A valine on a strand of the target, a bacterial HicB family protein, offers a small greasy foothold amid a surface rich in acidic side chains. An 87-residue minibinder covers this site with its first and third helices.

Target sequence: MLKYSYTLTRDTNGTFLVQFPDIPEAVTVGDTREDARINAREALEAALEIYFDQKRAIPLPSTTPRGSESIVLPALVTAKVLLANEMIAQGIRKAELARRMGLHMPQIDRLLDLRHSSKIETVEAALQQLGRQLDVQVV

Starting binder sequence: MSERRELREELAQMLLALSVQMLFFIKKGGEPDEEDLELIEKIAELMEKFEDVDVDDEEEYQEFKNEVKDLFKEVFKHIRRRRRRRR

Predicted complex (target, then binder):
């Protein structure tokens, strides 16, 4: 599971600034701590969508500032992030993955859409085509 | 000196994040509506104003930072409204 830390910084007007050390595009604000936490999840997801669309390697969690809070990505989203990063690392484009899996392009597009409820088996099969396996743990 | 540079870089990063999020939302939504265009104009105005912000003036820095944060709230509210209107 990927766990991204974020900071909540209270400003002089009483609002809370949310920043993700590992994901620069994920910035937002909230009027209360609770609003900021809700907005933090949306900001992270929006930023991850940008990386998917731009086919950029998604930074993995590495920074844990003192006093930070965190968001654990859902398992399916985690698997899609890891799949996207692996495709970039191997230079494998969507069309090639589609050919390896015997799928059509719209199916690959949905697989790489973090908001689409794909079957985990399909993400698993895609990673297997790249020579990788998902390892799932309960903590 | 290094602290002042960090403050200016933080404002720049906030403006960049705001711009990228709004432009990406418009790209996914197809044709921009009137509110989309108004928000883009407000972002451009803040970027222009940013060139003249004195981060060593605490009042000026905080006022500008608050303007950016207020625009973040407007953008997120707009995005939520647009998502609810889609079928």
């Amino acid at each position: 599971m990927l766990k991204y830390s974020y900071t909540l910084t209270r400003d002089t007007n009483g609002t809370f600034l949310v920043q993700f050390p590992d994901i620069p595009e994920a910035v937002t604000v909230g009027d209360t701590r609770e609003d900021a936490r809700i907005n933090a999840r949306e900001a992270l997801e929006a930023a991850l969508e940008i990386y998917f669309d731009q086919k950029r390697a998604i930074p993995l969690p590495s920074t844990t500032p003192r006093g930070s809070e965190s968001i654990v990505l859902p398992a399916l989203v985690t698997a899609k992030v890891l799949l996207a990063n692996e495709m970039i690392a191997q230079g494998i484009r969507k069309a090639e993955l589609a050919r390896r899996m015997g799928l059509h392009m719209p199916q690959i597009d949905r697989l790489l859409d973090l908001r689409h409820s794909s079957k985990i088996e399909t993400v698993e099969a895609a990673l297997q085509q790249l020579g990788r396996q998902l390892d799932v743990q309960v903590v | 000196m290094s602290e002042r540079r960090e403050l200016r870089e933080e404002l720049a990063q906030m403006l960049l994040a705001l711009s990228v999020q709004m432009l990406f939302f418009i790209k996914k939504g197809g044709e921009p509506d009137e509110e989309d265009l108004e928000l883009i104009e407000k972002i451009a105005e803040l970027m222009e104003k940013f060139e003249d912000v004195d981060v060593d003036d605490e009042e000026e820095y905080q006022e500008f930072k608050n303007e950016v944060k207020d625009l973040f709230k407007e953008v997120f509210k707009h995005i939520r409204r647009r998502r609810r209107r889609r079928r």

Structures and outcomes alike are computed, with the effect of each swap inferred from how a predictive model rates the interface. Every trial alters the best design so far, called the incumbent, and every swap is in the binder.

The first trial is F76->Y, in helix 3, where the phenylalanine rests on target T28 and A43. The swap seems inconsequential for predicted binding, and the starting design stays. Tyrosine keeps both partners and also reaches target E42, while binder K69 stops packing against target D11. The added hydroxyl appears to be tolerated without bringing any net benefit.

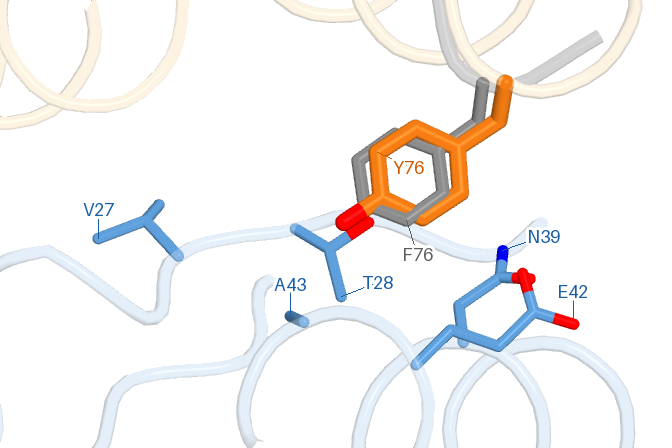
F76->Y is shown near target T28, E42 and A43, with the old side chain in gray, the new one in orange and target residues in blue. Here and below, any dashes link polar atoms that lie close in one sampled model; the text goes by what most predictions agree on, which may be fewer bonds.

The second trial, F76->I + R80->Y, replaces that same ring along with an arginine that hydrogen-bonds to target N39 and forms a salt bridge with target E42. This variant is predicted to lose affinity and is set aside. The model cannot place it reliably, so there are no new contacts to read. Removing a positive charge beside a glutamate could be costly, but the two swaps cannot be judged separately.

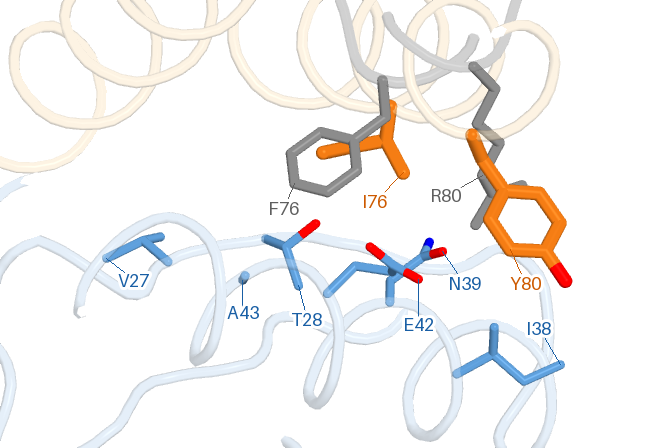
F76->I + R80->Y is shown with target T28, N39, E42 and A43.

Q21->A acts on helix 1, where the glutamine hydrogen-bonds to the backbone of target E25 and V27. On assessment, the modelled binder underperforms the incumbent. Again no dependable binding arrangement emerges. Alanine has neither the reach nor the amide for those bonds, which suggests that the glutamine helps fix the helix against the target's main chain.

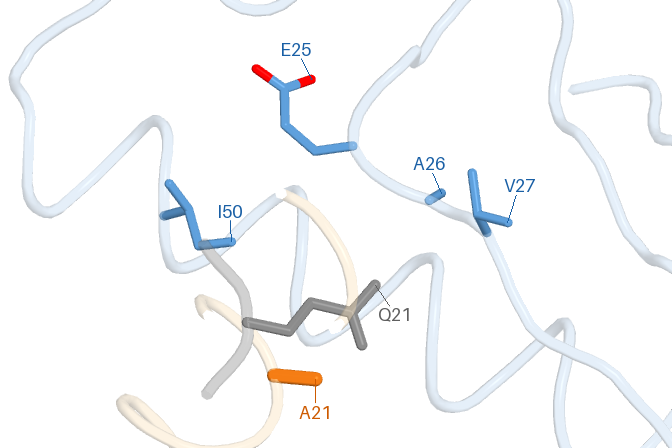
Q21->A is shown with target E25, A26 and V27.

K69->L replaces a helix 3 lysine that lies against target D11 and V29, pairs its charge with D11 and hydrogen-bonds to target T15. The binder is expected to hold the target about as avidly as the incumbent, which remains in place. Leucine retains only the packing on D11, and binder R80 loses its salt bridge to target E42. The lysine's polar contacts thus look dispensable, perhaps because they barely repay the cost of shedding water.

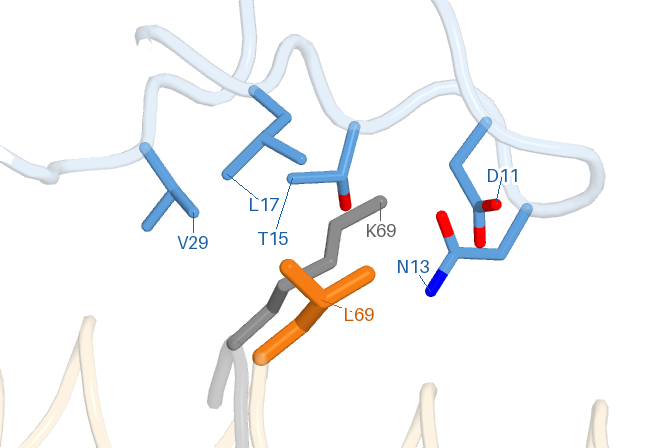
K69->L is shown with target D11, T15 and V29.

F24->H changes a helix 1 ring that sits on target E49, I50 and D53. The swap appears favorable to predicted binding, and this design becomes the incumbent. Histidine packs against target A46, E49 and I50 and adds a hydrogen bond to E49. A ring able to donate such a bond probably suits this partly acidic helix better than a purely hydrocarbon one. The gain comes even though binder Q21 loses its bond to target V27 and binder R80 its bridge to target E42.

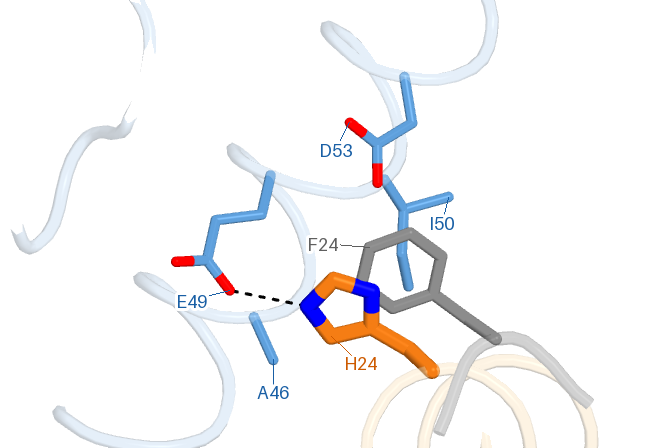
F24->H is shown with target A46, E49, I50 and D53.

R83->F lies late in helix 3, where the arginine now forms a salt bridge with target E42 but also sits near the like charge of target R115. The variant is predicted to lose affinity and is dropped. Phenylalanine finds no lasting partner, although binder Q21 recovers its bond to target V27. The attraction to E42 seems to be worth more than relief from R115.

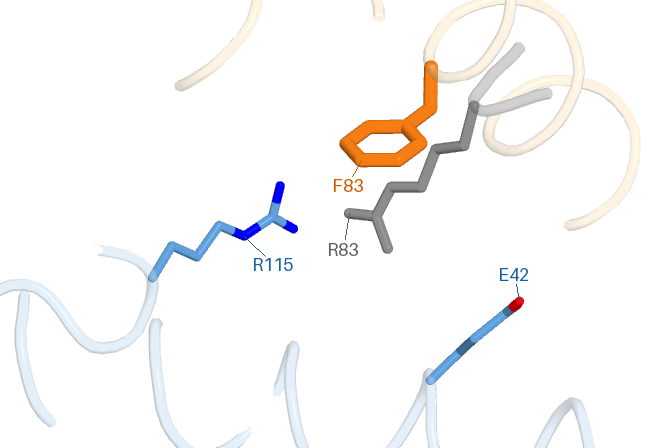
R83->F is shown with target E42 and R115.

The seventh trial is K69->L + F76->V. In the incumbent, the lysine packs on target D11 and V29 and forms a salt bridge with D11, while the phenylalanine spreads over target T28, N39, E42 and A43. In the model, this binder outperforms the incumbent, and both swaps are carried forward.

Leucine lies against target D11 and T15, whereas valine only grazes target T28, V29 and N39. Elsewhere, binder Q21 regains its bond to target V27, binder K73 hydrogen-bonds to target T15, and binder K77 pairs with target D31. Trimming the ring may let helix 3 settle differently. Still, valine is not tested alone, and leucine's earlier neutral result comes from a design without binder H24, so the credit belongs to the pair.

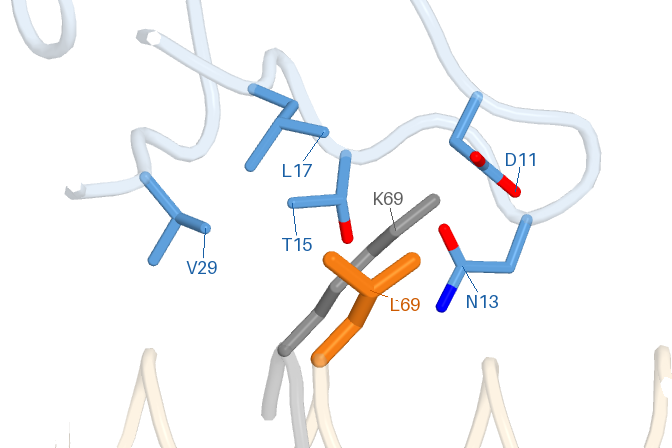
K69->L is shown with target D11, T15 and V29.

Q21->L exchanges the glutamine bonded to the backbone of target E25 and V27 for a hydrocarbon of similar size. This binder is expected to bind less avidly than the incumbent and is not kept. Leucine merely brushes target V27, T28 and A46. Its neighbors rearrange: binder L16 meets target E25, but binder Q13 loses its bond to target P24, and binder H24 trades target I50 for A46. Taken with the alanine result, this suggests that bulk cannot stand in for the amide.

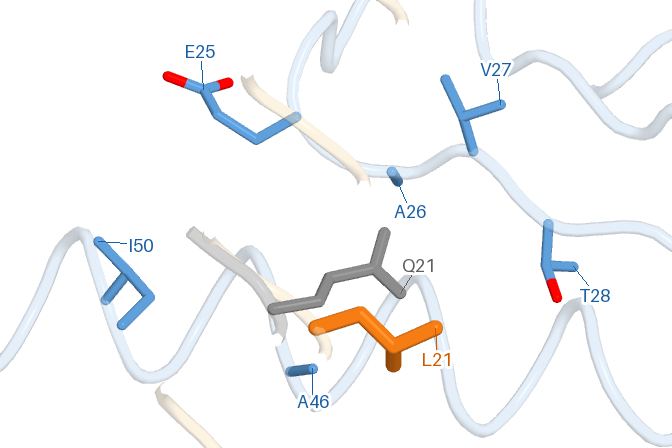
Q21->L is shown with target E25, V27, T28 and A46.

Q13->N shortens a helix 1 side chain that packs on target P24 and hydrogen-bonds to its backbone. The swap seems unfavorable to predicted binding, so glutamine stays. Asparagine makes only glancing contact with target P24 and V27. Binder A17 and Q21 both lose contact with target E25, and binder H24 leaves target I50. The missing methylene may therefore matter to the seating of the whole helix.

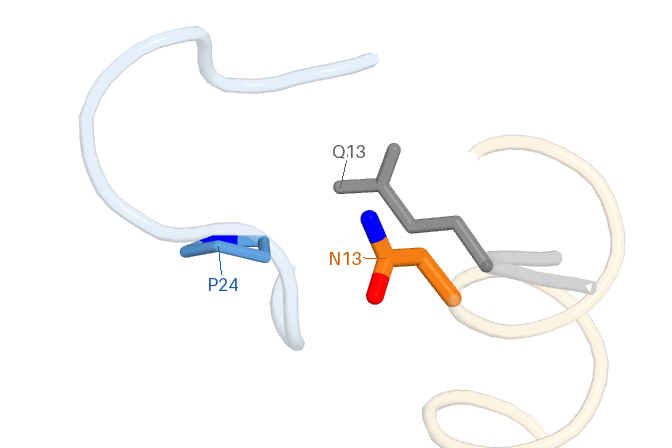
Q13->N is shown with target P24.

K77->N replaces the helix 3 lysine that forms a salt bridge with target D31. The variant is predicted to lose affinity, and the incumbent stands. Asparagine makes no persistent contact, and binder Q13 also loses its bond to target P24. A short, neutral side chain presumably cannot replace a long, positive one opposite this loop aspartate.

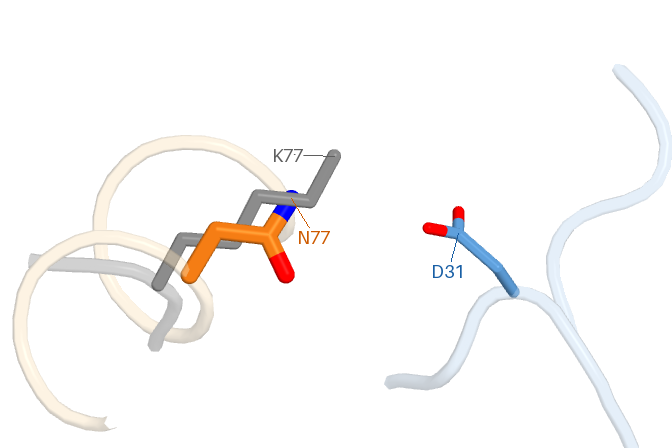
K77->N is shown with target D31.

K28->H alters a helix 1 lysine that only skims target E49. The modelled binder underperforms the incumbent and is discarded. Histidine does hydrogen-bond to E49 and pack on target R115, and binder N66 gains a bond to target T12. However, binder A17 and Q21 lose their contacts with target E25, and binder H24 loses target I50. New contacts at the rim seem to come at the expense of more useful central ones.

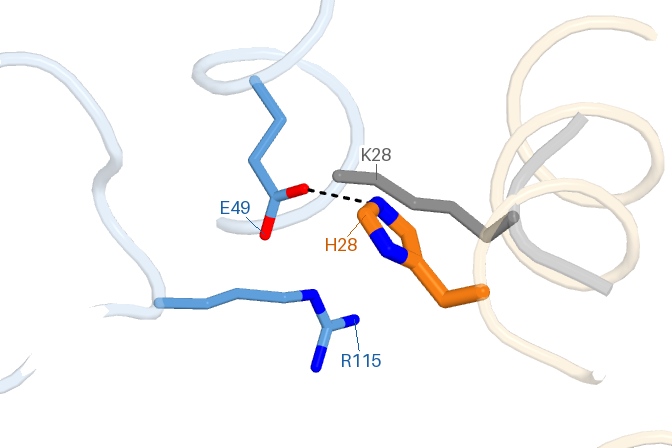
K28->H is shown with target E49 and R115.

K27->R keeps the charge at a helix 1 position that forms a salt bridge with target D53. The binder is expected to bind about as avidly as the incumbent, so lysine is retained. Arginine has no stable partner on the target, which suggests that this particular bridge contributes little, although the positive charge itself goes untested.

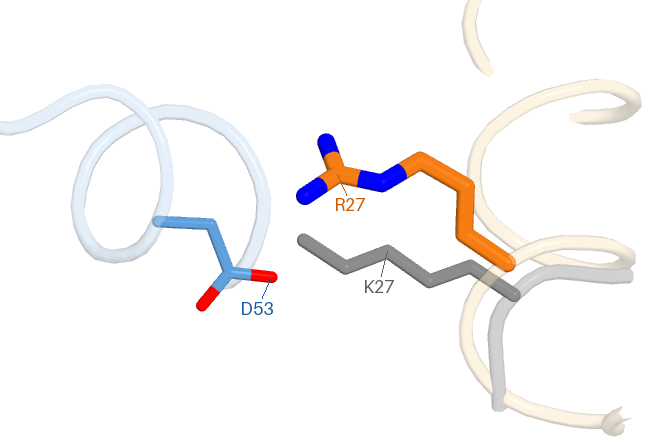
K27->R is shown with target D53.

N66->S shrinks a helix 3 residue that rests against target N13. The swap appears inconsequential for predicted binding and is not adopted. Serine hydrogen-bonds to that same loop asparagine, so one modest contact seems simply to replace another.

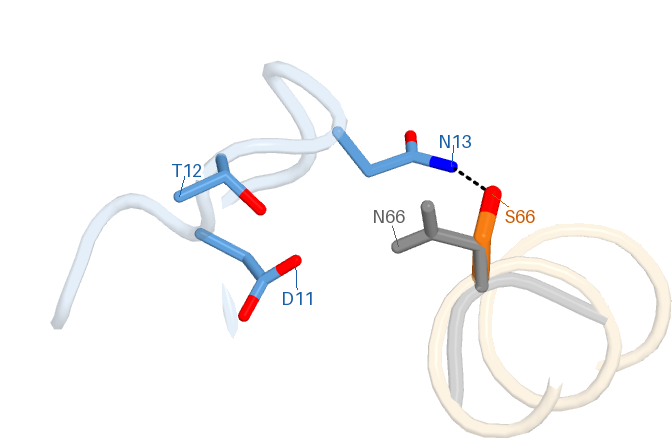
N66->S is shown with target D11, T12 and N13.

L69->M + R80->I changes the leucine lying on target D11 and T15, together with an arginine that now only brushes target D35 and N39. The variant is predicted to lose a great deal of affinity and is rejected. Methionine turns toward target L17 and V29, while isoleucine scarcely meets N39. Binder Q62 loses its hydrogen bond to target T12, binder K65 its salt bridge to target D11, and binder Q13 its bond to target P24. Methionine may unseat helix 3, or the arginine's charge may matter more than its contacts imply; the trial cannot distinguish the two.

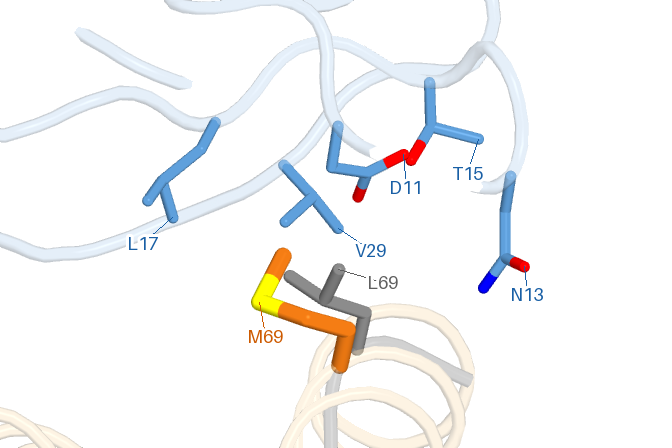
L69->M is shown with target D11, T15, L17 and V29.

M14->I concerns a helix 1 methionine that is only lightly in touch with target L17. By prediction, this binder outperforms the incumbent, and it takes its place. Isoleucine packs against both L17 and V27 on the target's strands, even as binder Q13 gives up its hydrogen bond to target P24. A branched, less flexible hydrocarbon probably fits this nonpolar patch more snugly.

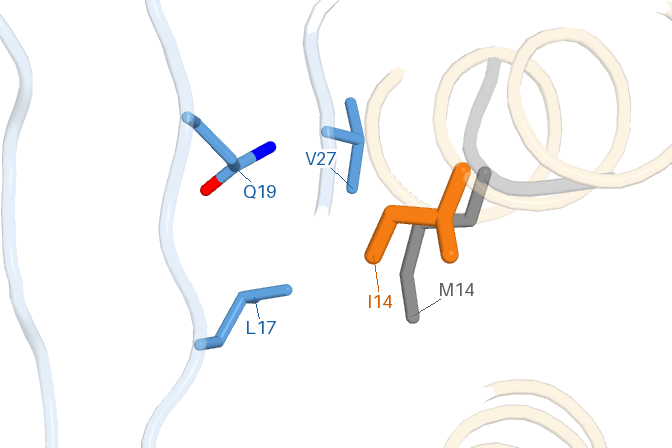
M14->I is shown with target L17, Q19 and V27.

I14->T + Q62->H replaces that isoleucine on target L17 and V27, as well as a helix 3 glutamine that packs on and hydrogen-bonds to target T12. The binder is expected to bind less avidly than the incumbent, and neither swap is kept. Threonine just reaches V27, and histidine just reaches T12. Weaker nonpolar packing and the lost hydrogen bond are both plausible causes.

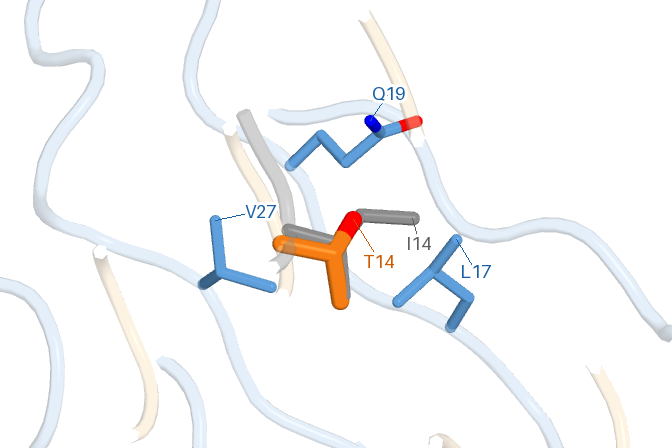
I14->T is shown with target L17, Q19 and V27.

K73->V replaces a helix 3 lysine that lies across target T15 and V29, hydrogen-bonds to T15 and forms a salt bridge with target D31. The swap seems unfavorable to predicted binding, and lysine stays. Valine keeps only the contact with V29, and binder L69 slips off T15. Lysine apparently serves twice here, with its hydrocarbon stem covering the strands and its charged tip reaching polar partners.

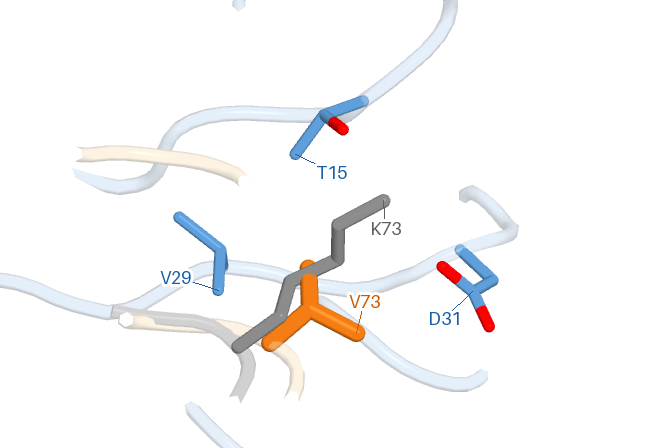
K73->V is shown with target T15, V29 and D31.

L23->K puts a charge at a helix 1 position that has no regular contact with the target. The variant is predicted to keep roughly the incumbent's affinity and is not carried forward. Lysine likewise finds no partner, consistent with a position outside the interface. Binder R80 gains a salt bridge to target D35 and binder K65 stops packing on target D11, with no evident net effect.

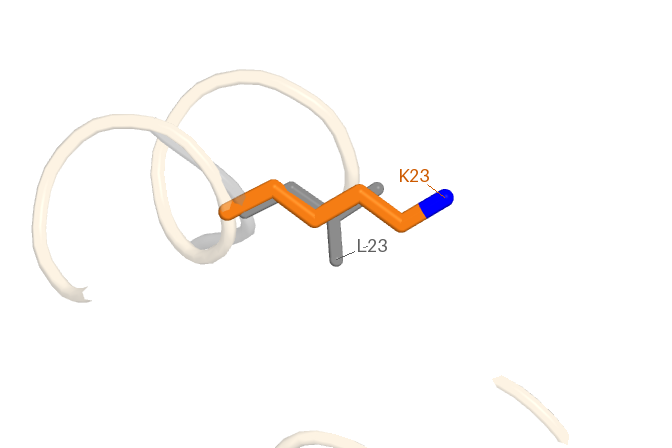
L23->K is shown with no target residue close enough to be drawn.

The best design overall is the one from the fifteenth trial, carrying M14->I + F24->H + K69->L + F76->V. It is predicted to bind far better than the starting design, and its interface is modelled with confidence.

Final binder sequence: MSERRELREELAQILLALSVQMLHFIKKGGEPDEEDLELIEKIAELMEKFEDVDVDDEEEYQEFKNEVLDLFKEVVKHIRRRRRRRR

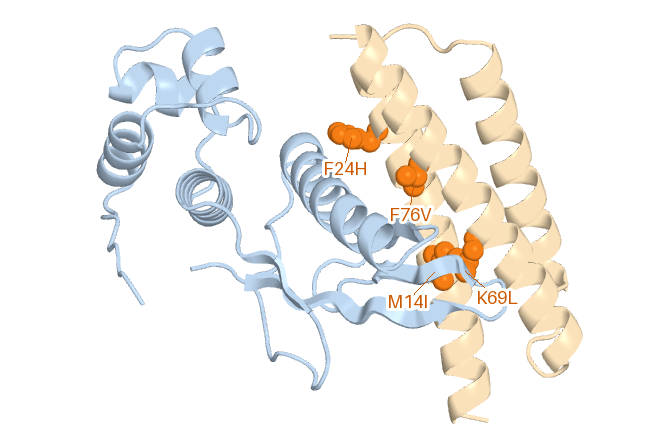
The final complex is shown with the target in pale blue, the binder in pale orange and the side chains that differ from the start as orange spheres.

On binder helix 1, the predictions favor a branched hydrophobic residue at position 14 against target L17 and V27, and a glutamine at 21 to bond with the backbone of target E25 and V27. They also favor the reach of glutamine at 13 toward target P24, and a histidine at 24 that can bond to target E49 while packing on I50.

On helix 3, they favor long, positive side chains facing the target's acids: lysines at 73 and 77 for D31, and arginine at 83 for E42. Leucine at 69 and valine at 76 are favored as a pair. Binder F72 on target V27, T28 and V29, and binder K65 on target D11, also support the modelled interface but go untested. Binder Q62 and R80 are prudent to keep, although they are only ever replaced alongside another residue.

Binder positions 23, 27 and 66 tolerate the swaps tried. What the predictions disfavor is stripping the amide from position 21, shortening 13, neutralizing the charges that face target D31 and E42, and adding rim contacts that draw helix 1 away from target E25 and I50.